Substitutions in a minibinder against an OmpA-like domain-containing protein

The target is an OmpA-like domain-containing protein from Gammaproteobacteria. Its site runs from a hydrophobic N-terminal helix through a loop to neighboring strands, which carry charged and aromatic side chains.

Target sequence: MKYLFLLILIFSISVFAKESSPWSNIKVIQSYPDYGGGDVILTLDSSSSICKGFWLKKDSPGQETTFSMLLSAYHSKTKIKVWGHTDDSSKWPGSVKHFCRIYTVAYL

Starting binder, 78 residues: SEEEEAREVGEAKRRMFIAIAVMRRMFPDDPEAPRLLNELERMVRRASNTGTANKAILATRALGLKLIASDIKRKAAQ

Structure prediction before any mutation:
């Protein structure tokens, strides 16, 4: 009985499934025309604690809109904030570094 | 939003402090529990973002499981 109470207590505290970056300029943006069918990765000048970079999956419904925002931000040196999915299944498979799949991107 | 994330981190920390208090009361006969729980409490106190909060959450689960397993083994040896 007492062990069940503790198990419920400690497992009811959910891990965070998304992480936001600091507001930051894009350091690197890199396009892979073949890998993943056209994946794009980026790193920021300031990194998050889990997400060391981010990736944009080619077949995402909003891929073109999101890429346009990323390219514009890189060219104009506009600071952005990126939210990434932190689960292991959302890691970019092309690197050992933890690139998080993009959830959303914002300009200030 | 950043404000929402900070609020959720604070809520998780509060729940982890409660869990630590419960573990201290549940395992009075475990000679390692005070040390391990003090280490966990420091980790929870230092947590300030989603990454450090996630590490603390996983550590809380791991210690809870460890203390339960140790308690079962100790009682089985009596």
């Amino acid at each position: 009985m007492k062990y069940l109470f503790l198990l419920i207590l400690i497992f009811s505290i959910s891990v965070f499934a998304k992480e936001s970056s600091p507001w930051s300029n894009i350091k690197v943006i890199q396009s892979y025309p073949d890998y993943g069918g056209g994946d794009v990765i980026l790193t920021l000048d300031s990194s998050s604690s889990i997400c060391k970079g981010f990736w944009l999956k080619k077949d995402s419904p909003g891929q073109e809109t999101t890429f346009s925002m990323l390219l514009s931000a890189y060219h104009s040196k506009t600071k952005i904030k990126v939210w990434g999915h932190t689960d292991d299944s959302s890691k970019w498979p092309g690197s050992v570094k933890h690139f998080c799949r993009i959830y959303t991107v914002a300009y200030l | 939003s950043e404000e929402e994330e900070a609020r959720e981190v604070g809520e998780a920390k509060r729940r982890m402090f409660i869990a630590i208090a419960v573990m201290r009361r549940m395992f009075p006969d475990d000679p390692e529990a005070p040390r391990l729980l003090n280490e966990l409490e420091r980790m929870v106190r230092r947590a300030s973002n989603t990454g450090t909060a996630n590490k603390a959450i996983l550590a809380t689960r791991a210690l809870g499981l460890k203390l339960i397993a140790s308690d079962i083994k100790r009682k089985a040896a009596q």

The binder's first and third helices lie against the target from K2 to S20, and also reach its S49 and K81. Nothing here is measured in a lab: every structure and every outcome is computed.

Round 1 is V22T, in the binder's first helix. Its effect on predicted target engagement is comparable to leaving the starting design alone. Threonine has nearly the shape of valine and rests on the same target residues, F5 and L9, which probably explains the tolerance. The starting design stays.

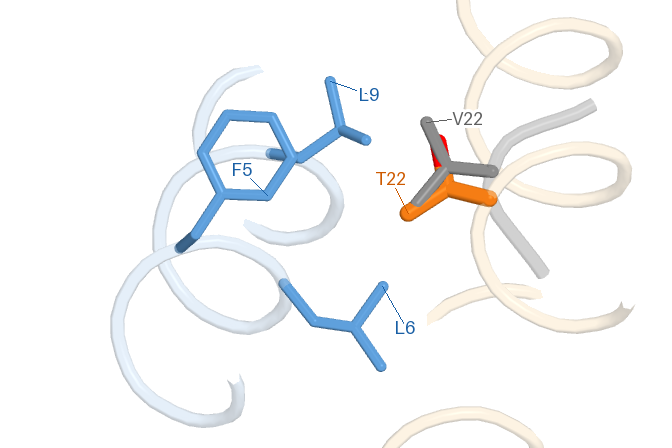
V22T beside target F5, L6 and L9, with the old side chain gray, the new one orange and target residues blue. In every panel, a dashed line is a polar contact in that particular model; the text counts only contacts that most of the models share.

Round 2 is V22T+K75E. This variant is predicted to engage the target more strongly than the starting design. T22 still lies on F5 and L9. In the third helix, K75 sat near the like charge of target K2, and E75 forms a salt bridge with it. Since V22T alone changed little, the gain seems to need K75E, though contacts also shift elsewhere and the bridge may not be the cause. Both substitutions are carried forward.

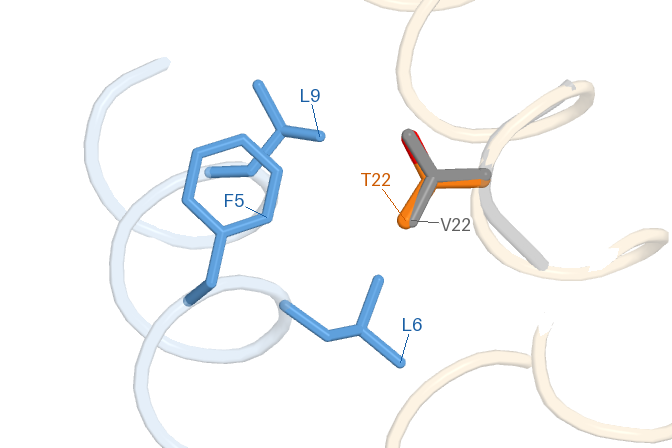
V22T near target F5, L6 and L9, with the old binder overlaid on the new pose.

Round 3 is L58Y, in the third helix. As a result, much predicted affinity is lost. Tyrosine touches target V15 as leucine did, but hydrogen bonds from binder N54 to target E19 and from the binder K55 backbone to target S49 disappear. The larger, more polar side chain may unsettle its neighbors. L58 stays.

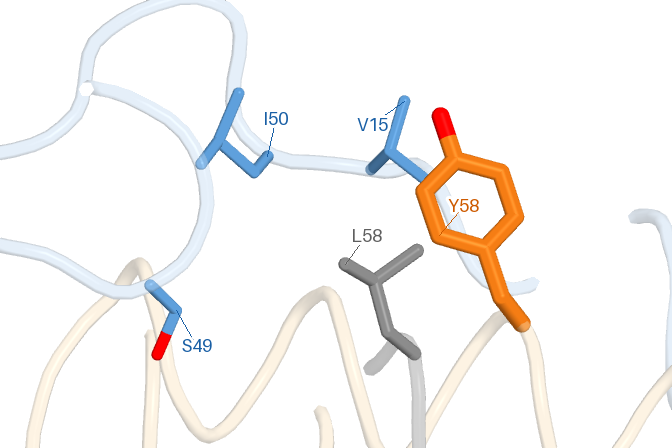
L58Y with target V15, S49 and I50.

Round 4 is R15K, in the first helix. Predicted engagement is comparable to that of the best design so far. Both side chains lean on target I13, presumably through their long aliphatic stems, which lysine supplies as readily as arginine. R15 is retained.

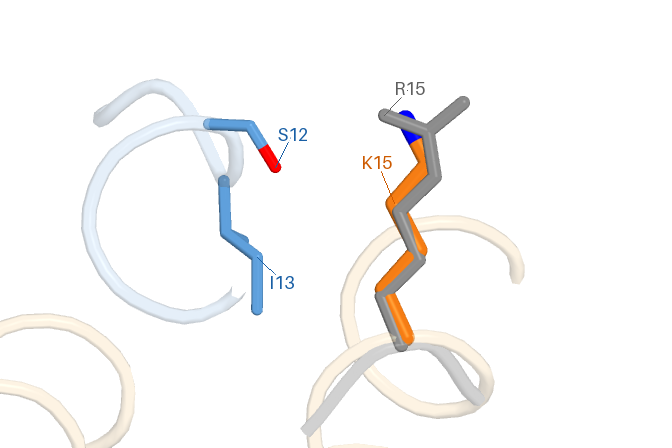
R15K next to target S12 and I13.

Round 5 is L58K. The variant is predicted to engage the target far less strongly than the best design so far. Lysine leaves target V15 for target I50, and the binder K55 backbone again loses its bond to S49. Taken with tyrosine, this suggests that position 58 suits a compact, nonpolar side chain. The substitution is dropped.

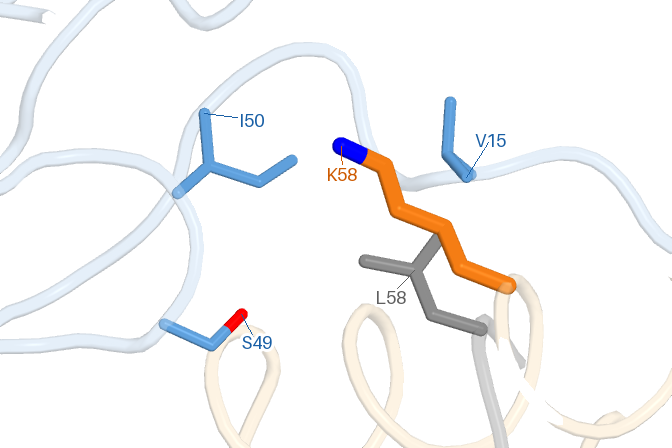
L58K with target V15, S49 and I50.

Round 6 is T50Y, near the start of the third helix. With it, predicted affinity is gained. Threonine touched target F16 and hydrogen bonded to the K18 backbone and to S20. Tyrosine gives up those bonds and packs against F16, K18 and W83, while binder E2 gains contacts with target W23 and K81. A broad ring plausibly suits this patch of two aromatics and a lysine stem. T50Y joins the best design so far.

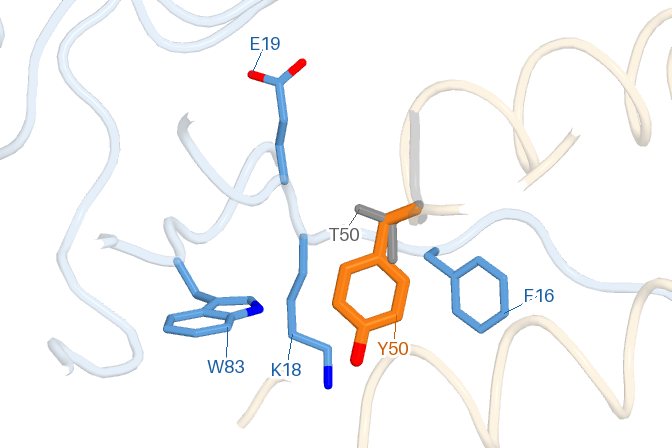
T50Y among target F16, K18, E19 and W83, with the old binder overlaid on the new pose.

Round 7 is E4M+I57L. The pair reduces predicted engagement. In the first helix, E4 made a salt bridge with target K18 and a hydrogen bond to Y103, whereas methionine finds no lasting partner. In the third, L57 keeps isoleucine's contacts with target I13 and V15, but neighboring L58 comes off V15. Either substitution could be responsible, and neither is kept.

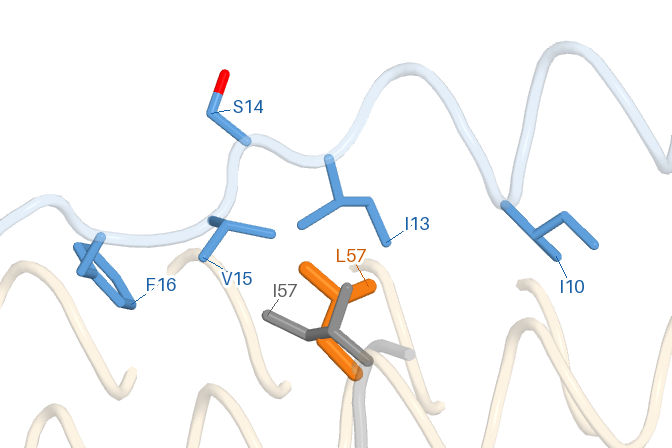
I57L with target I10, I13, S14, V15 and F16.

Round 8 is M16V+R61Y. This variant is predicted to engage the target about as strongly as the best design so far. In the first helix, valine settles against target I13, which methionine only grazed. In the third, tyrosine preserves arginine's contact with target F11 and its hydrogen bond to the I13 backbone, and adds I10. The extra packing brings no clear benefit, so both are set aside.

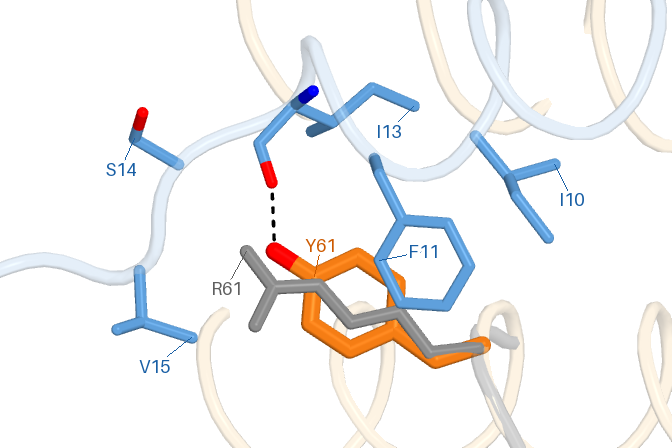
R61Y with target I10, F11, I13, S14 and V15.

Round 9 is M26D+E75R. Predicted affinity is neither gained nor lost. M26, late in the first helix, covered target Y3 and L6, while aspartate only brushes L6. R75 replaces the salt bridge to target K2 with a like charge. Both changes look unfavorable, so the contacts do not explain the result, and they cast doubt on charge pairing as the reason for round 2. M26 and E75 remain.

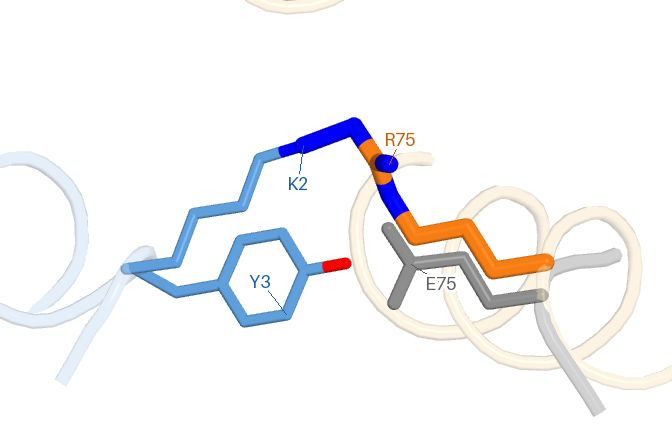
E75R beside target K2 and Y3.

Round 10 is S1P, at the binder's N-terminus. Predicted engagement is reduced relative to the best design so far. Proline packs against target W83 and T104, which serine hardly reached, but binder E2 loses its hydrogen bond to W23 and its packing on W23 and K81. The rigid ring may reposition the start of the helix. S1 stays.

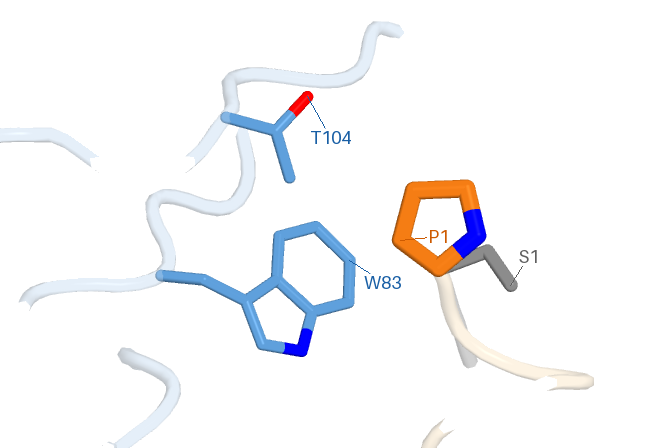
S1P beside target W83 and T104.

Round 11 is R61Y alone. The variant is predicted to engage the target about as strongly as the best design so far. As in round 8, tyrosine holds on to target F11 and the I13 backbone and also reaches I10. Arginine's positive charge therefore appears dispensable, but with no gain R61 remains.

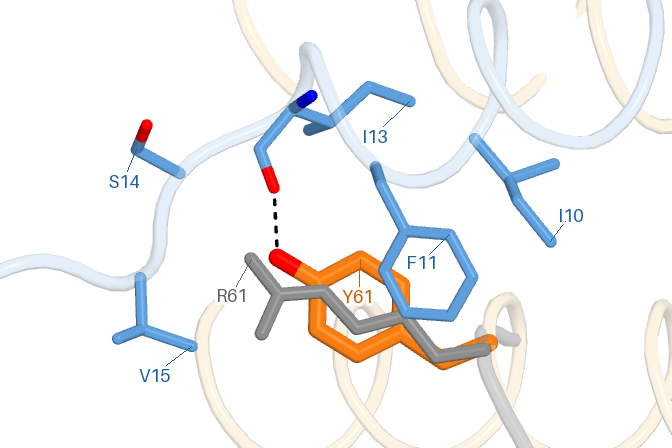
R61Y on its own, with target I10, F11, I13, S14 and V15.

Round 12 is I72L, late in the third helix. It leaves predicted affinity essentially unchanged. Leucine lies against target Y3 just as isoleucine did, so this contact seems indifferent to where the side chain branches. I72 is kept.

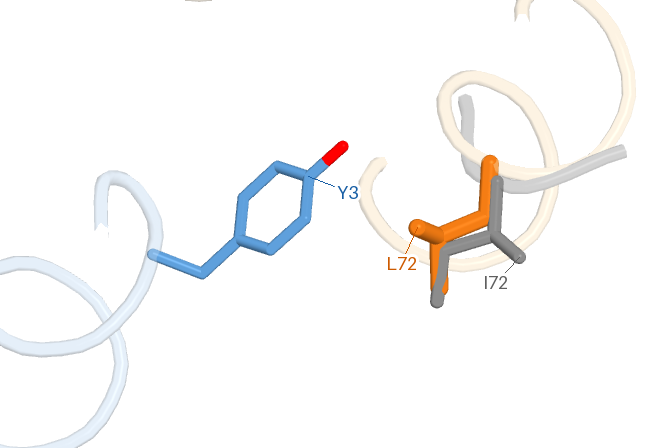
I72L next to target Y3.

Round 13 is E8F, in the first helix. Predicted engagement is sharply reduced. Glutamate both packed against target F16 and formed a salt bridge with K18. Phenylalanine spreads over S14, V15 and F16 but cannot pair with the lysine, and binder E4 loses its own bridge to K18. The added hydrophobic contact apparently cannot make up for these charge pairs. E8 stays.

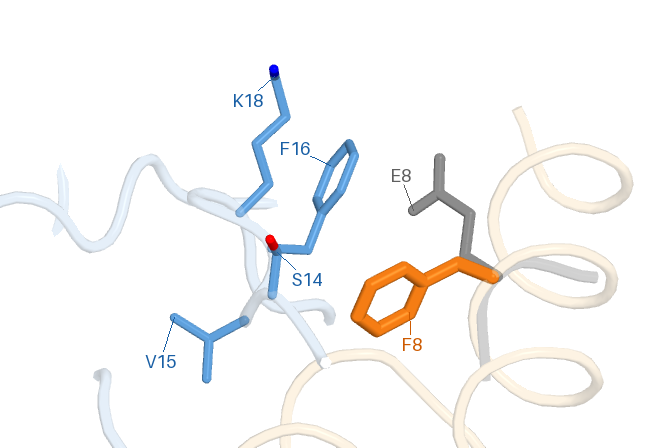
E8F with target S14, V15, F16 and K18.

Round 14 is Y50Q+T60Y, both in the third helix. The variant is predicted to engage the target far less strongly than the best design so far. Q50 touches target F16 and E19 and makes hydrogen bonds to S20 and W83, but gives up the ring's packing on K18 and W83. Y60 reaches target I10 and I13 and bonds to the backbone of L9 and I10, where threonine scarcely touched I10. Binder E2 also comes away from W23. Losing the ring at 50 would fit round 6, but the bulk at 60 could also be responsible. Both are discarded.

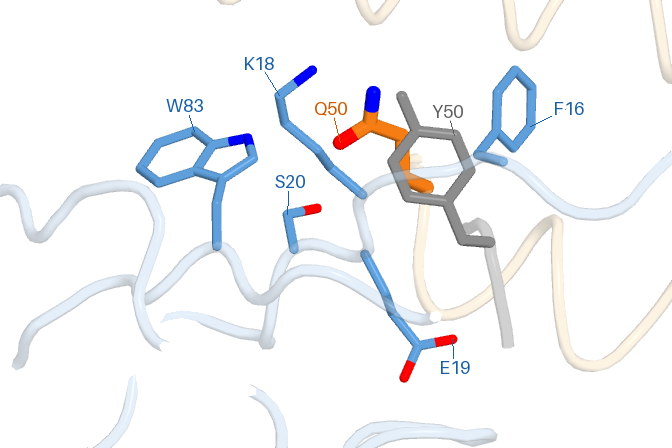
Y50Q among target F16, K18, E19, S20 and W83.

Round 15 is R61V+I72T. Predicted affinity neither rises nor falls appreciably. Valine packs against target I10 and F11 without arginine's bond to the I13 backbone, and T72 trades packing on target Y3 for a hydrogen bond to it. Arginine, tyrosine and valine all touch F11, which may be all that position 61 needs to do. Neither substitution is adopted.

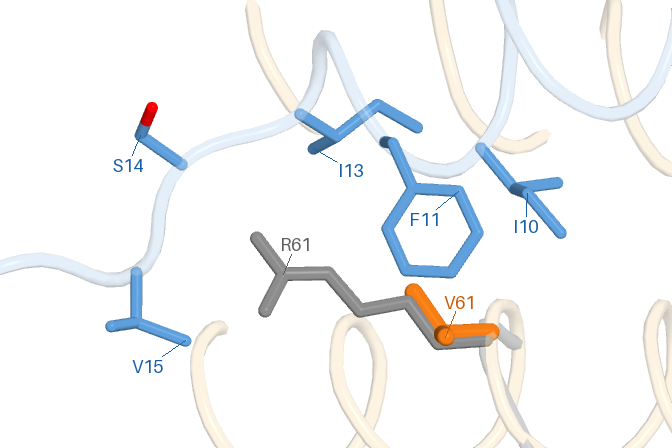
R61V with target I10, F11, I13, S14 and V15.

Round 16 is E2D+F27Y. Predicted engagement is comparable to that of the best design so far. The shorter aspartate keeps the salt bridge to target K81 but loses glutamate's packing and its bond to W23. In the loop after the first helix, Y27 lies on target L6 as phenylalanine did. The W23 contacts thus look optional, so their loss is unlikely by itself to explain rounds 10 and 14. E2 and F27 remain.

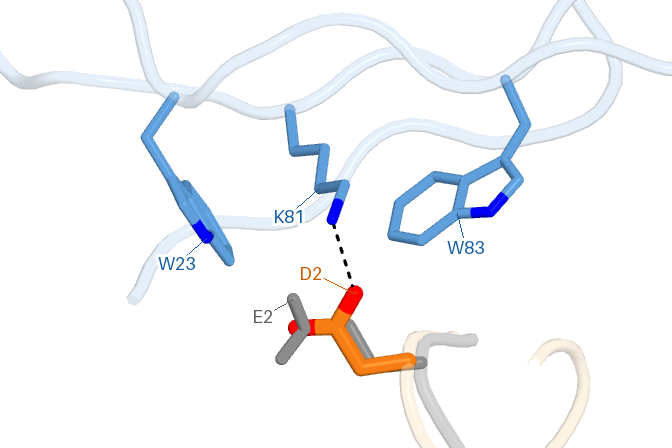
E2D near target W23, K81 and W83.

Round 17 is M23F+F27M. This variant is predicted to engage the target about as strongly as the best design so far. In the first helix, F23 keeps methionine's contact with target L6 and adds I10, while M27 makes only glancing contact with L6, where phenylalanine packed. The two changes may offset each other, or both may be minor. Neither is carried forward.

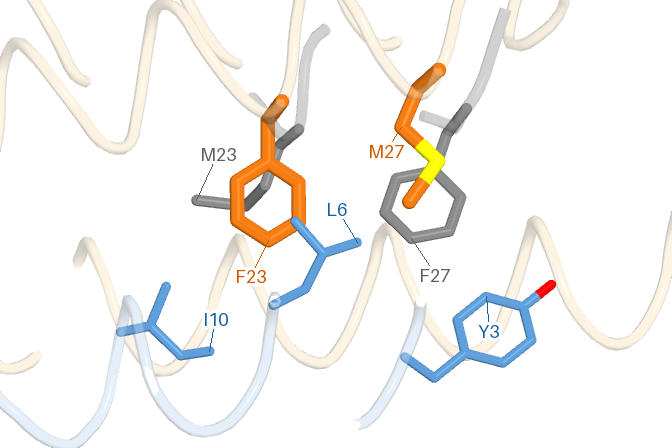
M23F+F27M with target Y3, L6 and I10.

Round 18 is M16V alone. Predicted affinity is neither gained nor lost. Valine again makes firmer contact with target I13 than methionine does, but binder R15 and I57 already cover that residue, so more packing may add little. M16 stays.

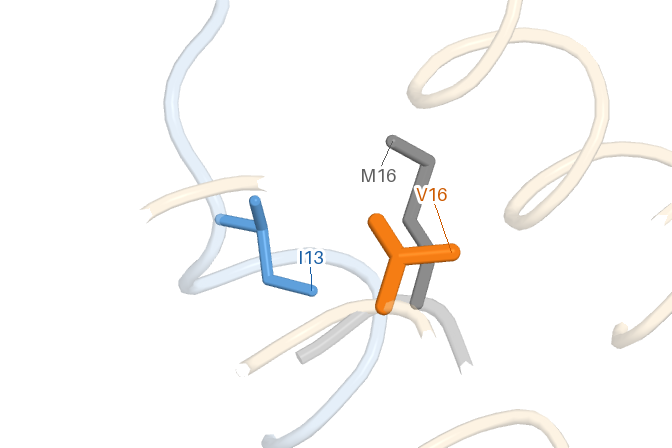
M16V next to target I13.

The best design overall comes from round 6 and carries V22T+T50Y+K75E. It is predicted to bind far better than the starting design, with a confidently modelled interface.

Final binder: SEEEEAREVGEAKRRMFIAIATMRRMFPDDPEAPRLLNELERMVRRASNYGTANKAILATRALGLKLIASDIKREAAQ

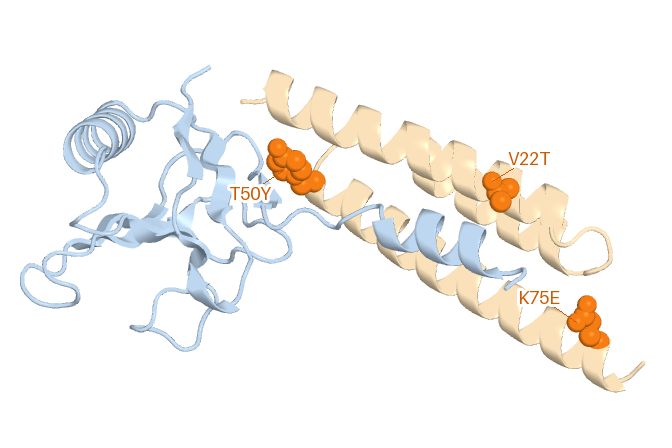
The final complex, with the target pale blue, the binder pale orange and side chains that differ from the start as orange spheres.

The predictions favor a binder that covers the target's hydrophobic helix and loop and meets the strands beyond with a ring and acidic side chains. The clearest preferences are tyrosine at binder position 50, against target F16, K18 and W83; leucine at 58, against V15; and glutamate at 8, paired with K18. Glutamate at 4 and isoleucine at 57 are worth keeping, though they were only changed together. Glutamate at 75, facing target K2, accompanies a predicted gain, but the need for its charge is uncertain.

Binder A12, A53, N54, L65, I68 and D71 also carry the modelled interface and remain untested. Positions 15, 16, 22, 61 and 72 accept the alternatives tried, as do 2, 23, 26 and 27 within paired substitutions. The predictions argue against tyrosine or lysine at 58, phenylalanine at 8, proline at 1, and the pairs E4M+I57L and Y50Q+T60Y. Added contacts alone are a poor guide, since several substitutions touch more of this target while predicted binding stays level or falls.